# Reading the interface between a nanobody and Binding partner of ACD11 1

The target is Binding partner of ACD11 1, a protein of flowering plants, and the chain shown may be just one domain of it.

Target sequence: MSVTTVKVSNVSLSAPEQHVEGYFSFSGEIEYVEMRSGDESSKIAYVTFKDSQGADNALLLSDAKIDGQSVVIAAATDYQLPPAASDPQESAGGSRSALQKVFSKRLQRKQEILA

The starting binder, a nanobody: QVQLVESGGGLVQPGGSLRLSCAASGSIISDANMGWYRQAPGKQRELVAHITDGDSTGYADSVKGRFTISRDNAKNTVYLQMNSLKPEDTAVYYCNEKRLPFGGGRSRGSKFDDSWGQGTQVTVSS

The site centers on a target helix carrying E21, G22, Y23, S25 and F26, flanked by a strand at E31 and a loop from L61 to G68. Both chains are numbered sequentially, without an antibody numbering scheme.

All structures here are models, so every effect on binding is a prediction, not a measurement. Each mutant is built on and compared with the template, the best design so far, and its substitutions carry forward only if it improves on that template.

## 1. H50→N

H50, in the binder's CDR2, hydrogen bonds to the backbone of target Y23 and rests against Y23, F26 and L61. Can a smaller polar side chain do that job?

Predicted affinity decreases. The mutant cannot be placed reliably on the target, so its contacts are unknown. Asparagine can hydrogen bond, but it probably lacks the reach and ring surface to fill this hydrophobic spot.

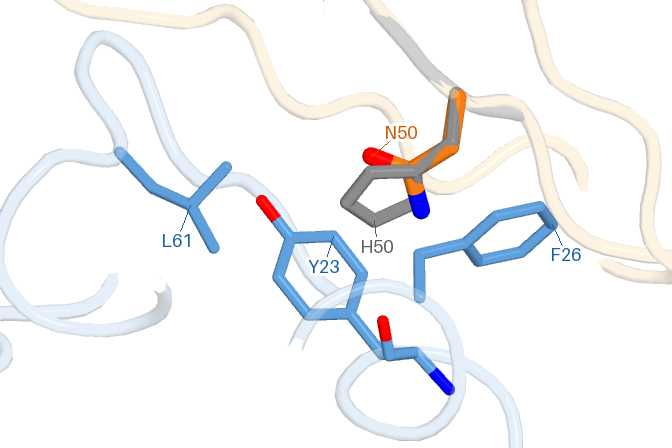
H50→N is laid onto the earlier pose near target Y23, F26 and L61, with the old side chain gray, the new one orange and target residues blue. In every panel, a dashed line is a polar contact in that particular model; only those that persist from model to model count as bonds in the text.

## 2. G109→D

G109, in CDR3, makes a backbone-to-backbone hydrogen bond with target E31. What happens when it acquires an acidic side chain?

Predicted affinity is about unchanged, and the template stays. The pose shifts, D109 finds no lasting partner, and binder F112 loses touch with target G22. The backbone bond appears dispensable.

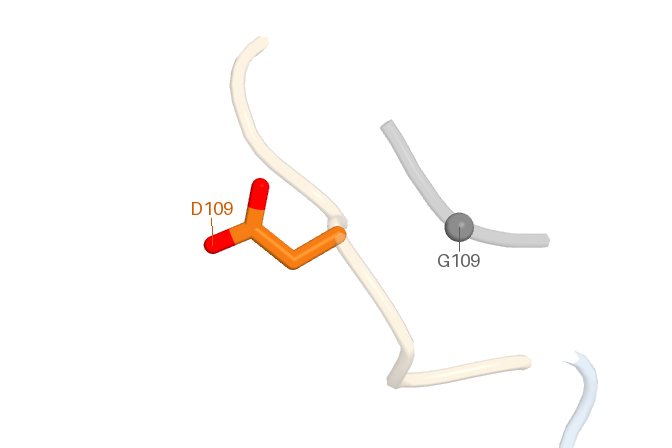
G109→D is shown in the new pose, with no target residue close enough to draw.

## 3. N33→E

N33, in CDR1, lies against target G22 and F26. How does a longer, charged side chain fare there?

The mutant is expected to be a much weaker binder, and no dependable pose emerges. Glycine and phenylalanine offer a carboxylate no charge partner, so glutamate would likely shed water without compensation.

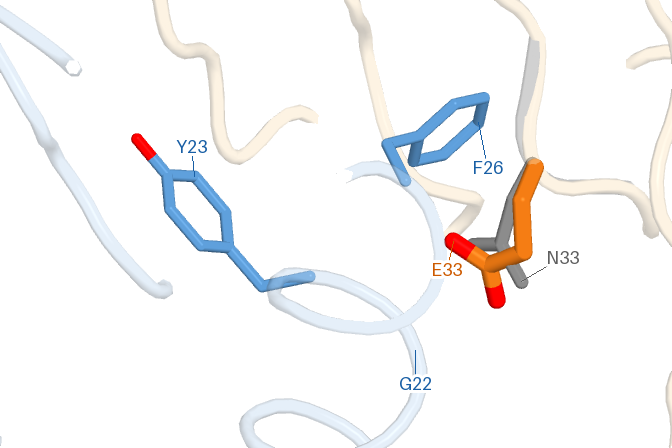
N33→E is laid onto the earlier pose beside target G22, Y23 and F26.

## 4. G35→L/F102→N

G35, in CDR1, only grazes target F26, while F102, in CDR3, has no consistent target contact. What follows from enlarging the first and making the second polar?

The calculation strongly disfavors the pair, and the binder's placement becomes uncertain. Leucine might crowd F26, or the phenylalanine might have supported CDR3, but these effects cannot be separated.

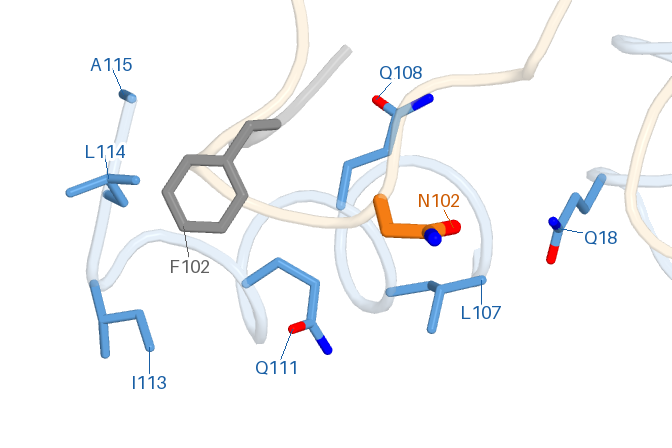
F102→N is laid onto the earlier pose, with target Q18, L107, Q108 and L114 among the residues drawn.

## 5. N33→D

Binder N33 meets target G22 and F26, and aspartate has nearly the same shape. Does trading the amide for a carboxylate matter?

Predicted affinity decreases, though less than with glutamate, and again the model settles on no trustworthy pose. Since size hardly changes, negative charge against a nonpolar surface is the likely problem.

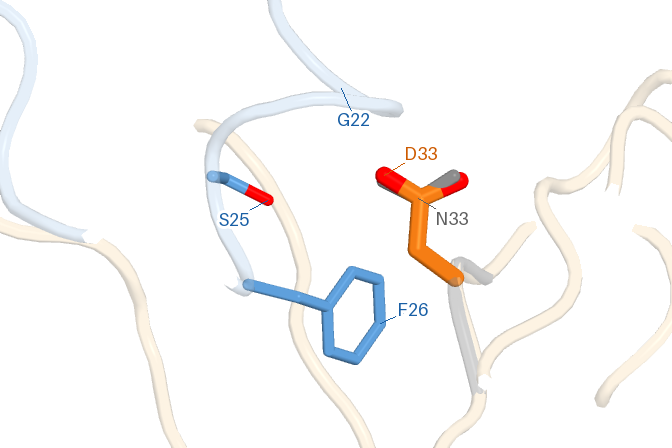
N33→D is laid onto the earlier pose beside target G22, S25 and F26.

## 6. H50→Y/G105→W

H50 bonds to the target's Y23 backbone and touches Y23, F26 and L61, whereas G105, in CDR3, holds no steady contact. What do large aromatics do at both positions?

This mutant is expected to be a weaker binder. In a shifted pose, Y50 still meets Y23 and F26 but loses the hydrogen bond and L61, and W105 engages nothing consistently. Binder Y59 and D61 also lose their backbone bonds to target S62 and L60. Tyrosine's bulk may displace that edge of the interface, though neither substitution is tested alone.

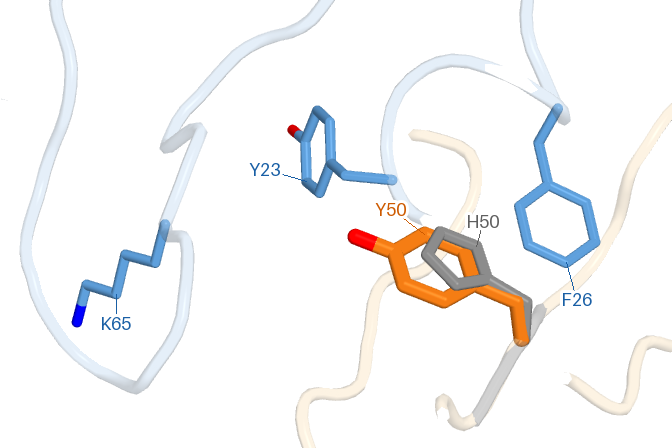
H50→Y is shown in the new pose with target Y23, F26 and K65.

## 7. S110→Y

S110, in CDR3, hydrogen bonds to target E21, pairs backbones with I30 and sits against both. Can tyrosine take its place?

The calculation sees little difference, so the template keeps serine. The pose moves, and Y110 merely brushes target E21, E29 and I30. The contacts do not explain why the lost bonds cost so little.

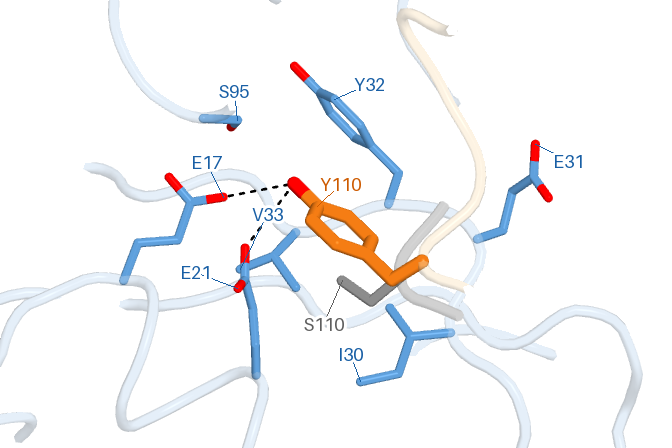
S110→Y is shown in the new pose near target E21, I30, E31 and Y32.

## 8. L100→R

L100, in CDR3, makes only glancing contact with target Q18. What does a long, positive side chain change?

Predicted affinity increases, and this mutant becomes the template. R100 lies along Q18, hydrogen bonds to its backbone and forms a salt bridge with target E21. Arginine seems to suit this polar, acidic stretch of helix, reaching partners that leucine cannot use.

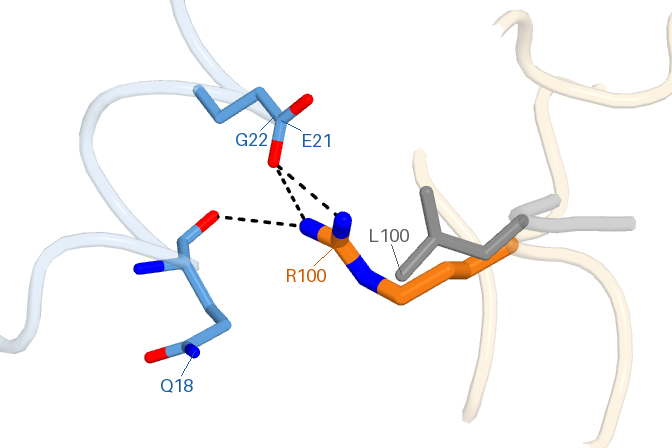
L100→R is shown in the new pose with target Q18, E21 and G22.

## 9. G35→A/R100→I

G35 skims target F26, and R100 engages target Q18 and E21. How does the binder respond to an added methyl group at one and a branched hydrocarbon at the other?

It is expected to be a much weaker binder, with no reliable pose. Isoleucine cannot make arginine's salt bridge or side-chain hydrogen bond. Yet the starting design docks with leucine there, so alanine may share the blame. Both mutants that enlarge G35 fare badly, but each carries a second substitution.

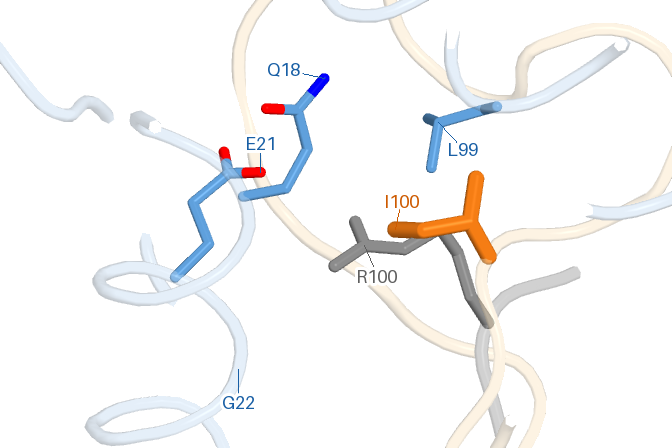
R100→I is shown with target Q18, E21, G22 and L99.

## 10. G103→Y

G103, in CDR3, has no persistent contact with the target. Does an aromatic ring find one?

Predicted affinity stays about level, and the template stands. Although the pose shifts, Y103 gains no regular partner, suggesting that this part of the loop lies outside the interface.

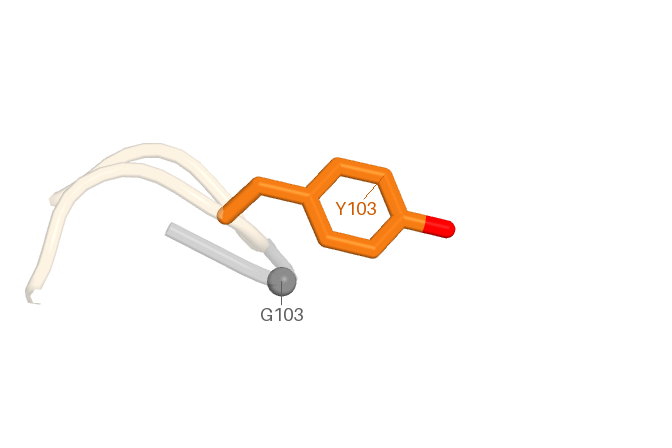
G103→Y is shown in the new pose, with no target residue near enough to draw.

## 11. N33→L

In the current template, binder N33 touches only target F26. What about a nonpolar side chain of similar size?

The calculation favors it, and L33 joins R100 in the template. With a shift in pose, leucine covers both G22 and F26. Glycine leaves the helix surface open beside the aromatic ring, and a hydrocarbon probably fits there at little cost in lost hydration. That reading also explains why both acids fare poorly.

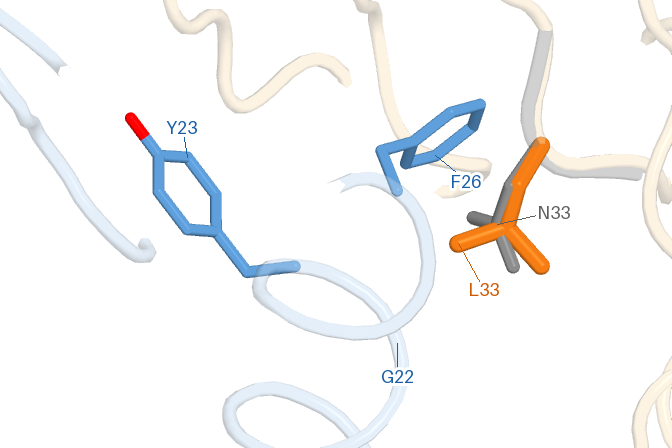
N33→L is shown in the new pose with target G22, Y23 and F26.

## 12. K98→Q/F112→L

In CDR3, K98 rests on target S25 and F26, and F112 spreads over E21, G22 and S25. What happens when both become smaller?

Predicted affinity decreases sharply. The pose changes, and Q98 keeps F26 and hydrogen bonds to S25, but L112 scarcely reaches S25. The new bond apparently cannot offset what is lost, though this mutant alone cannot divide the cost between the substitutions.

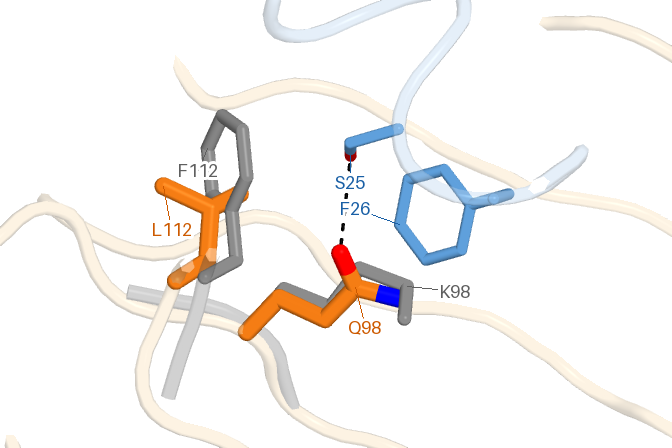
K98→Q/F112→L is shown in the new pose with target S25 and F26.

## 13. F112→L

F112 covers target E21, G22 and S25. What does leucine do here when K98 stays in place?

The mutant is disfavored by the calculation, though less than the double substitution. L112 retains only a faint touch on S25, so a broad ring seems better suited to this shallow surface. The comparison suggests that K98→Q adds a cost of its own in the previous mutant.

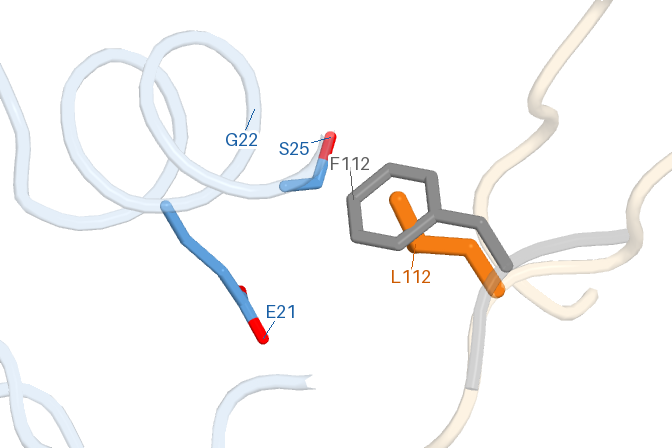
F112→L is shown with target E21, G22 and S25.

## 14. H50→E/R108→F

H50 holds its bond to the target's Y23 backbone amid Y23, F26 and L61, while R108, in CDR3, leans on target E31 and Y32. How do an acid and an aromatic compare?

The mutant is expected to be a weaker binder. In the altered pose, E50 keeps Y23 and F26 but loses the hydrogen bond and L61, and F108 has no stable contact. Either substitution could be responsible, although every mutant that replaces H50 is disfavored.

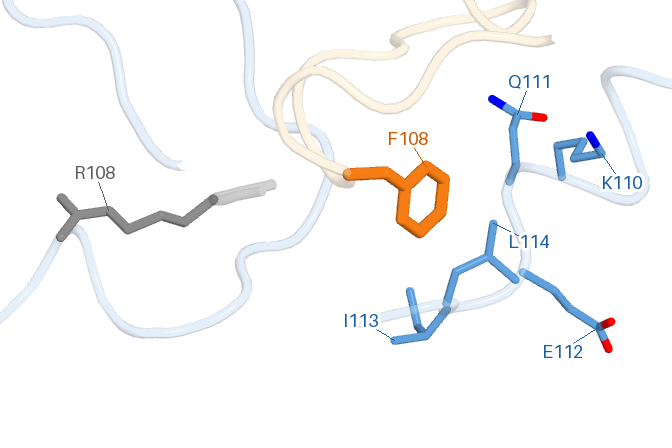
R108→F is shown in the new pose with target K110, Q111, E112, I113 and L114.

## 15. D53→S/R106→S

Neither D53, in CDR2, nor R106, in CDR3, makes steady contact with the target. Can replacing them with serines matter?

Predicted affinity increases, and both serines enter the template. S53 settles against target H19, and S106 lightly touches E17 and E21. Elsewhere, binder T52 gains contact with target F26, and binder S56 adds a hydrogen bond to target D67. Removing a negative charge may let CDR2 sit closer to this acidic target, but the gain belongs to the pair.

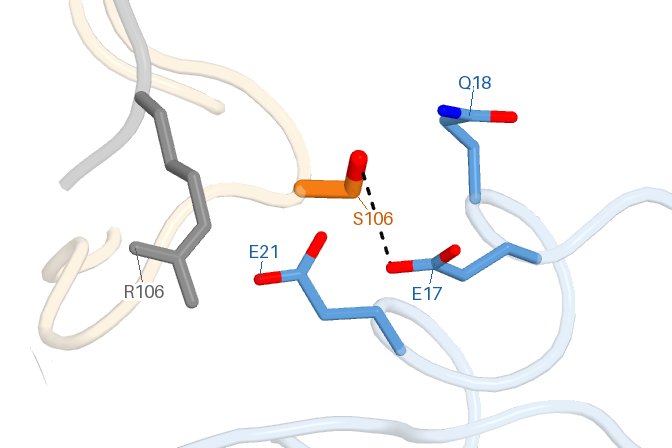
R106→S is shown in the new pose with target E17, Q18 and E21.

## 16. G58→N

G58, in CDR2, lightly contacts target Y23 and the stretch from L61 to A64. What does asparagine do among so many neighbors?

The calculation disfavors it heavily and yields no convincing pose. Glycine probably allows a close approach, and a side chain may disrupt the backbone bonds that binder T57 and Y59 make with the target loop.

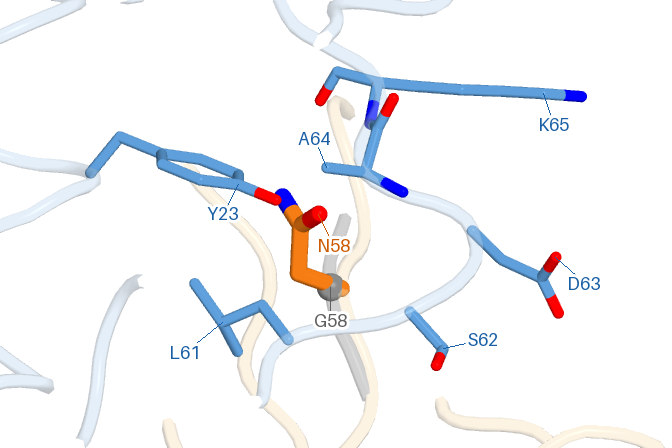
G58→N is laid onto the earlier pose among target Y23 and L61 through K65.

## 17. L33→N/F112→Y

L33 covers target G22 and F26, and F112 now rests on E21 and S25. What comes of restoring asparagine while adding a hydroxyl to the ring?

Predicted affinity decreases greatly. Y112 keeps those contacts, reaches G22 and bonds to its backbone, but N33 touches only F26. As the pose shifts, binder T52 leaves F26, binder S53 leaves target H19, and binder R100 loses its bond to the Q18 backbone. Giving up leucine likely accounts for part of the loss, while tyrosine's own effect remains unresolved.

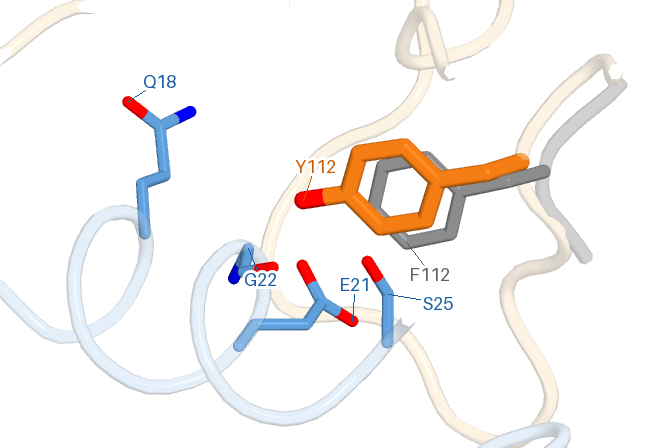
F112→Y is shown in the new pose with target Q18, E21, G22 and S25.

## 18. S56→D/F112→L

S56, in CDR2, touches target Y23 and I66 and hydrogen bonds to D67, while F112 lies on target E21 and S25. How do aspartate and leucine fare together?

The mutant is expected to be a far weaker binder. D56 bonds to the backbone of target D67 and G68 but brings its charge close to D67's, and L112 hardly touches S25. Binder K64 gains a salt bridge to target D63, yet binder T52 and S53 lose F26 and H19, and binder T57 loses its backbone bond to target K65. F112→L alone is disfavored on an earlier template, and charge repulsion plausibly deepens the loss.

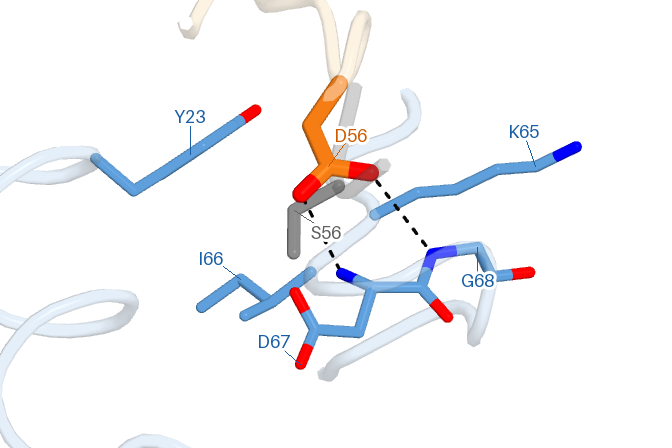
S56→D is shown with target Y23, K65, I66, D67 and G68.

## What this target asks of a binder

The best design comes from mutant 15 and carries N33→L/D53→S/L100→R/R106→S. It is expected to be a much stronger binder than the start, and its interface is modeled with confidence.

Final sequence: QVQLVESGGGLVQPGGSLRLSCAASGSIISDALMGWYRQAPGKQRELVAHITSGDSTGYADSVKGRFTISRDNAKNTVYLQMNSLKPEDTAVYYCNEKRRPFGGGSSRGSKFDDSWGQGTQVTVSS

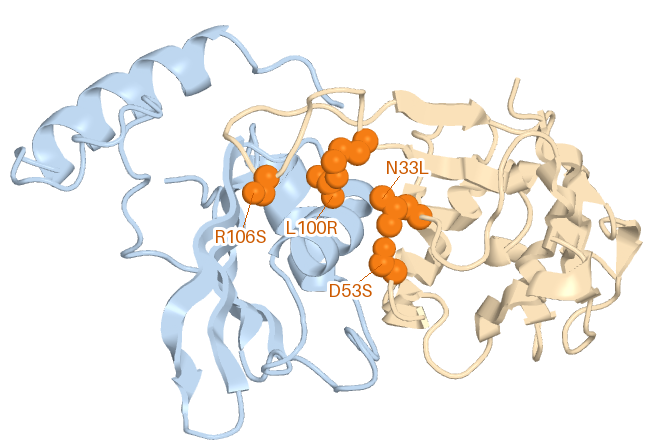
The final complex has the target in pale blue, the binder in pale orange and the side chains that differ from the start as orange spheres.

The predictions favor a snug, largely nonpolar fit around target G22, Y23 and F26. On the binder, that means leucine at 33, histidine at 50 for both packing and hydrogen bonding, and phenylalanine at 112 against the neighboring helix surface. K98 also seems worth keeping. Framework Y37 and L47 complete the cover over F26, though neither is varied.

Around that core, the calculation favors arginine at binder position 100 to meet target Q18 and E21, glycine at 58 where the backbones approach, and serines at 53 and 106 as a pair. Neutral S56 appears to suit target D67. Binder positions 103, 109 and 110 tolerate the substitutions tried but gain nothing.

The predictions argue against acids at binder position 33, a side chain like asparagine at 58, and leucine in place of F112. Less certainly, because the evidence comes from double mutants, they also argue against enlarging G35 or placing a negative charge beside target D67.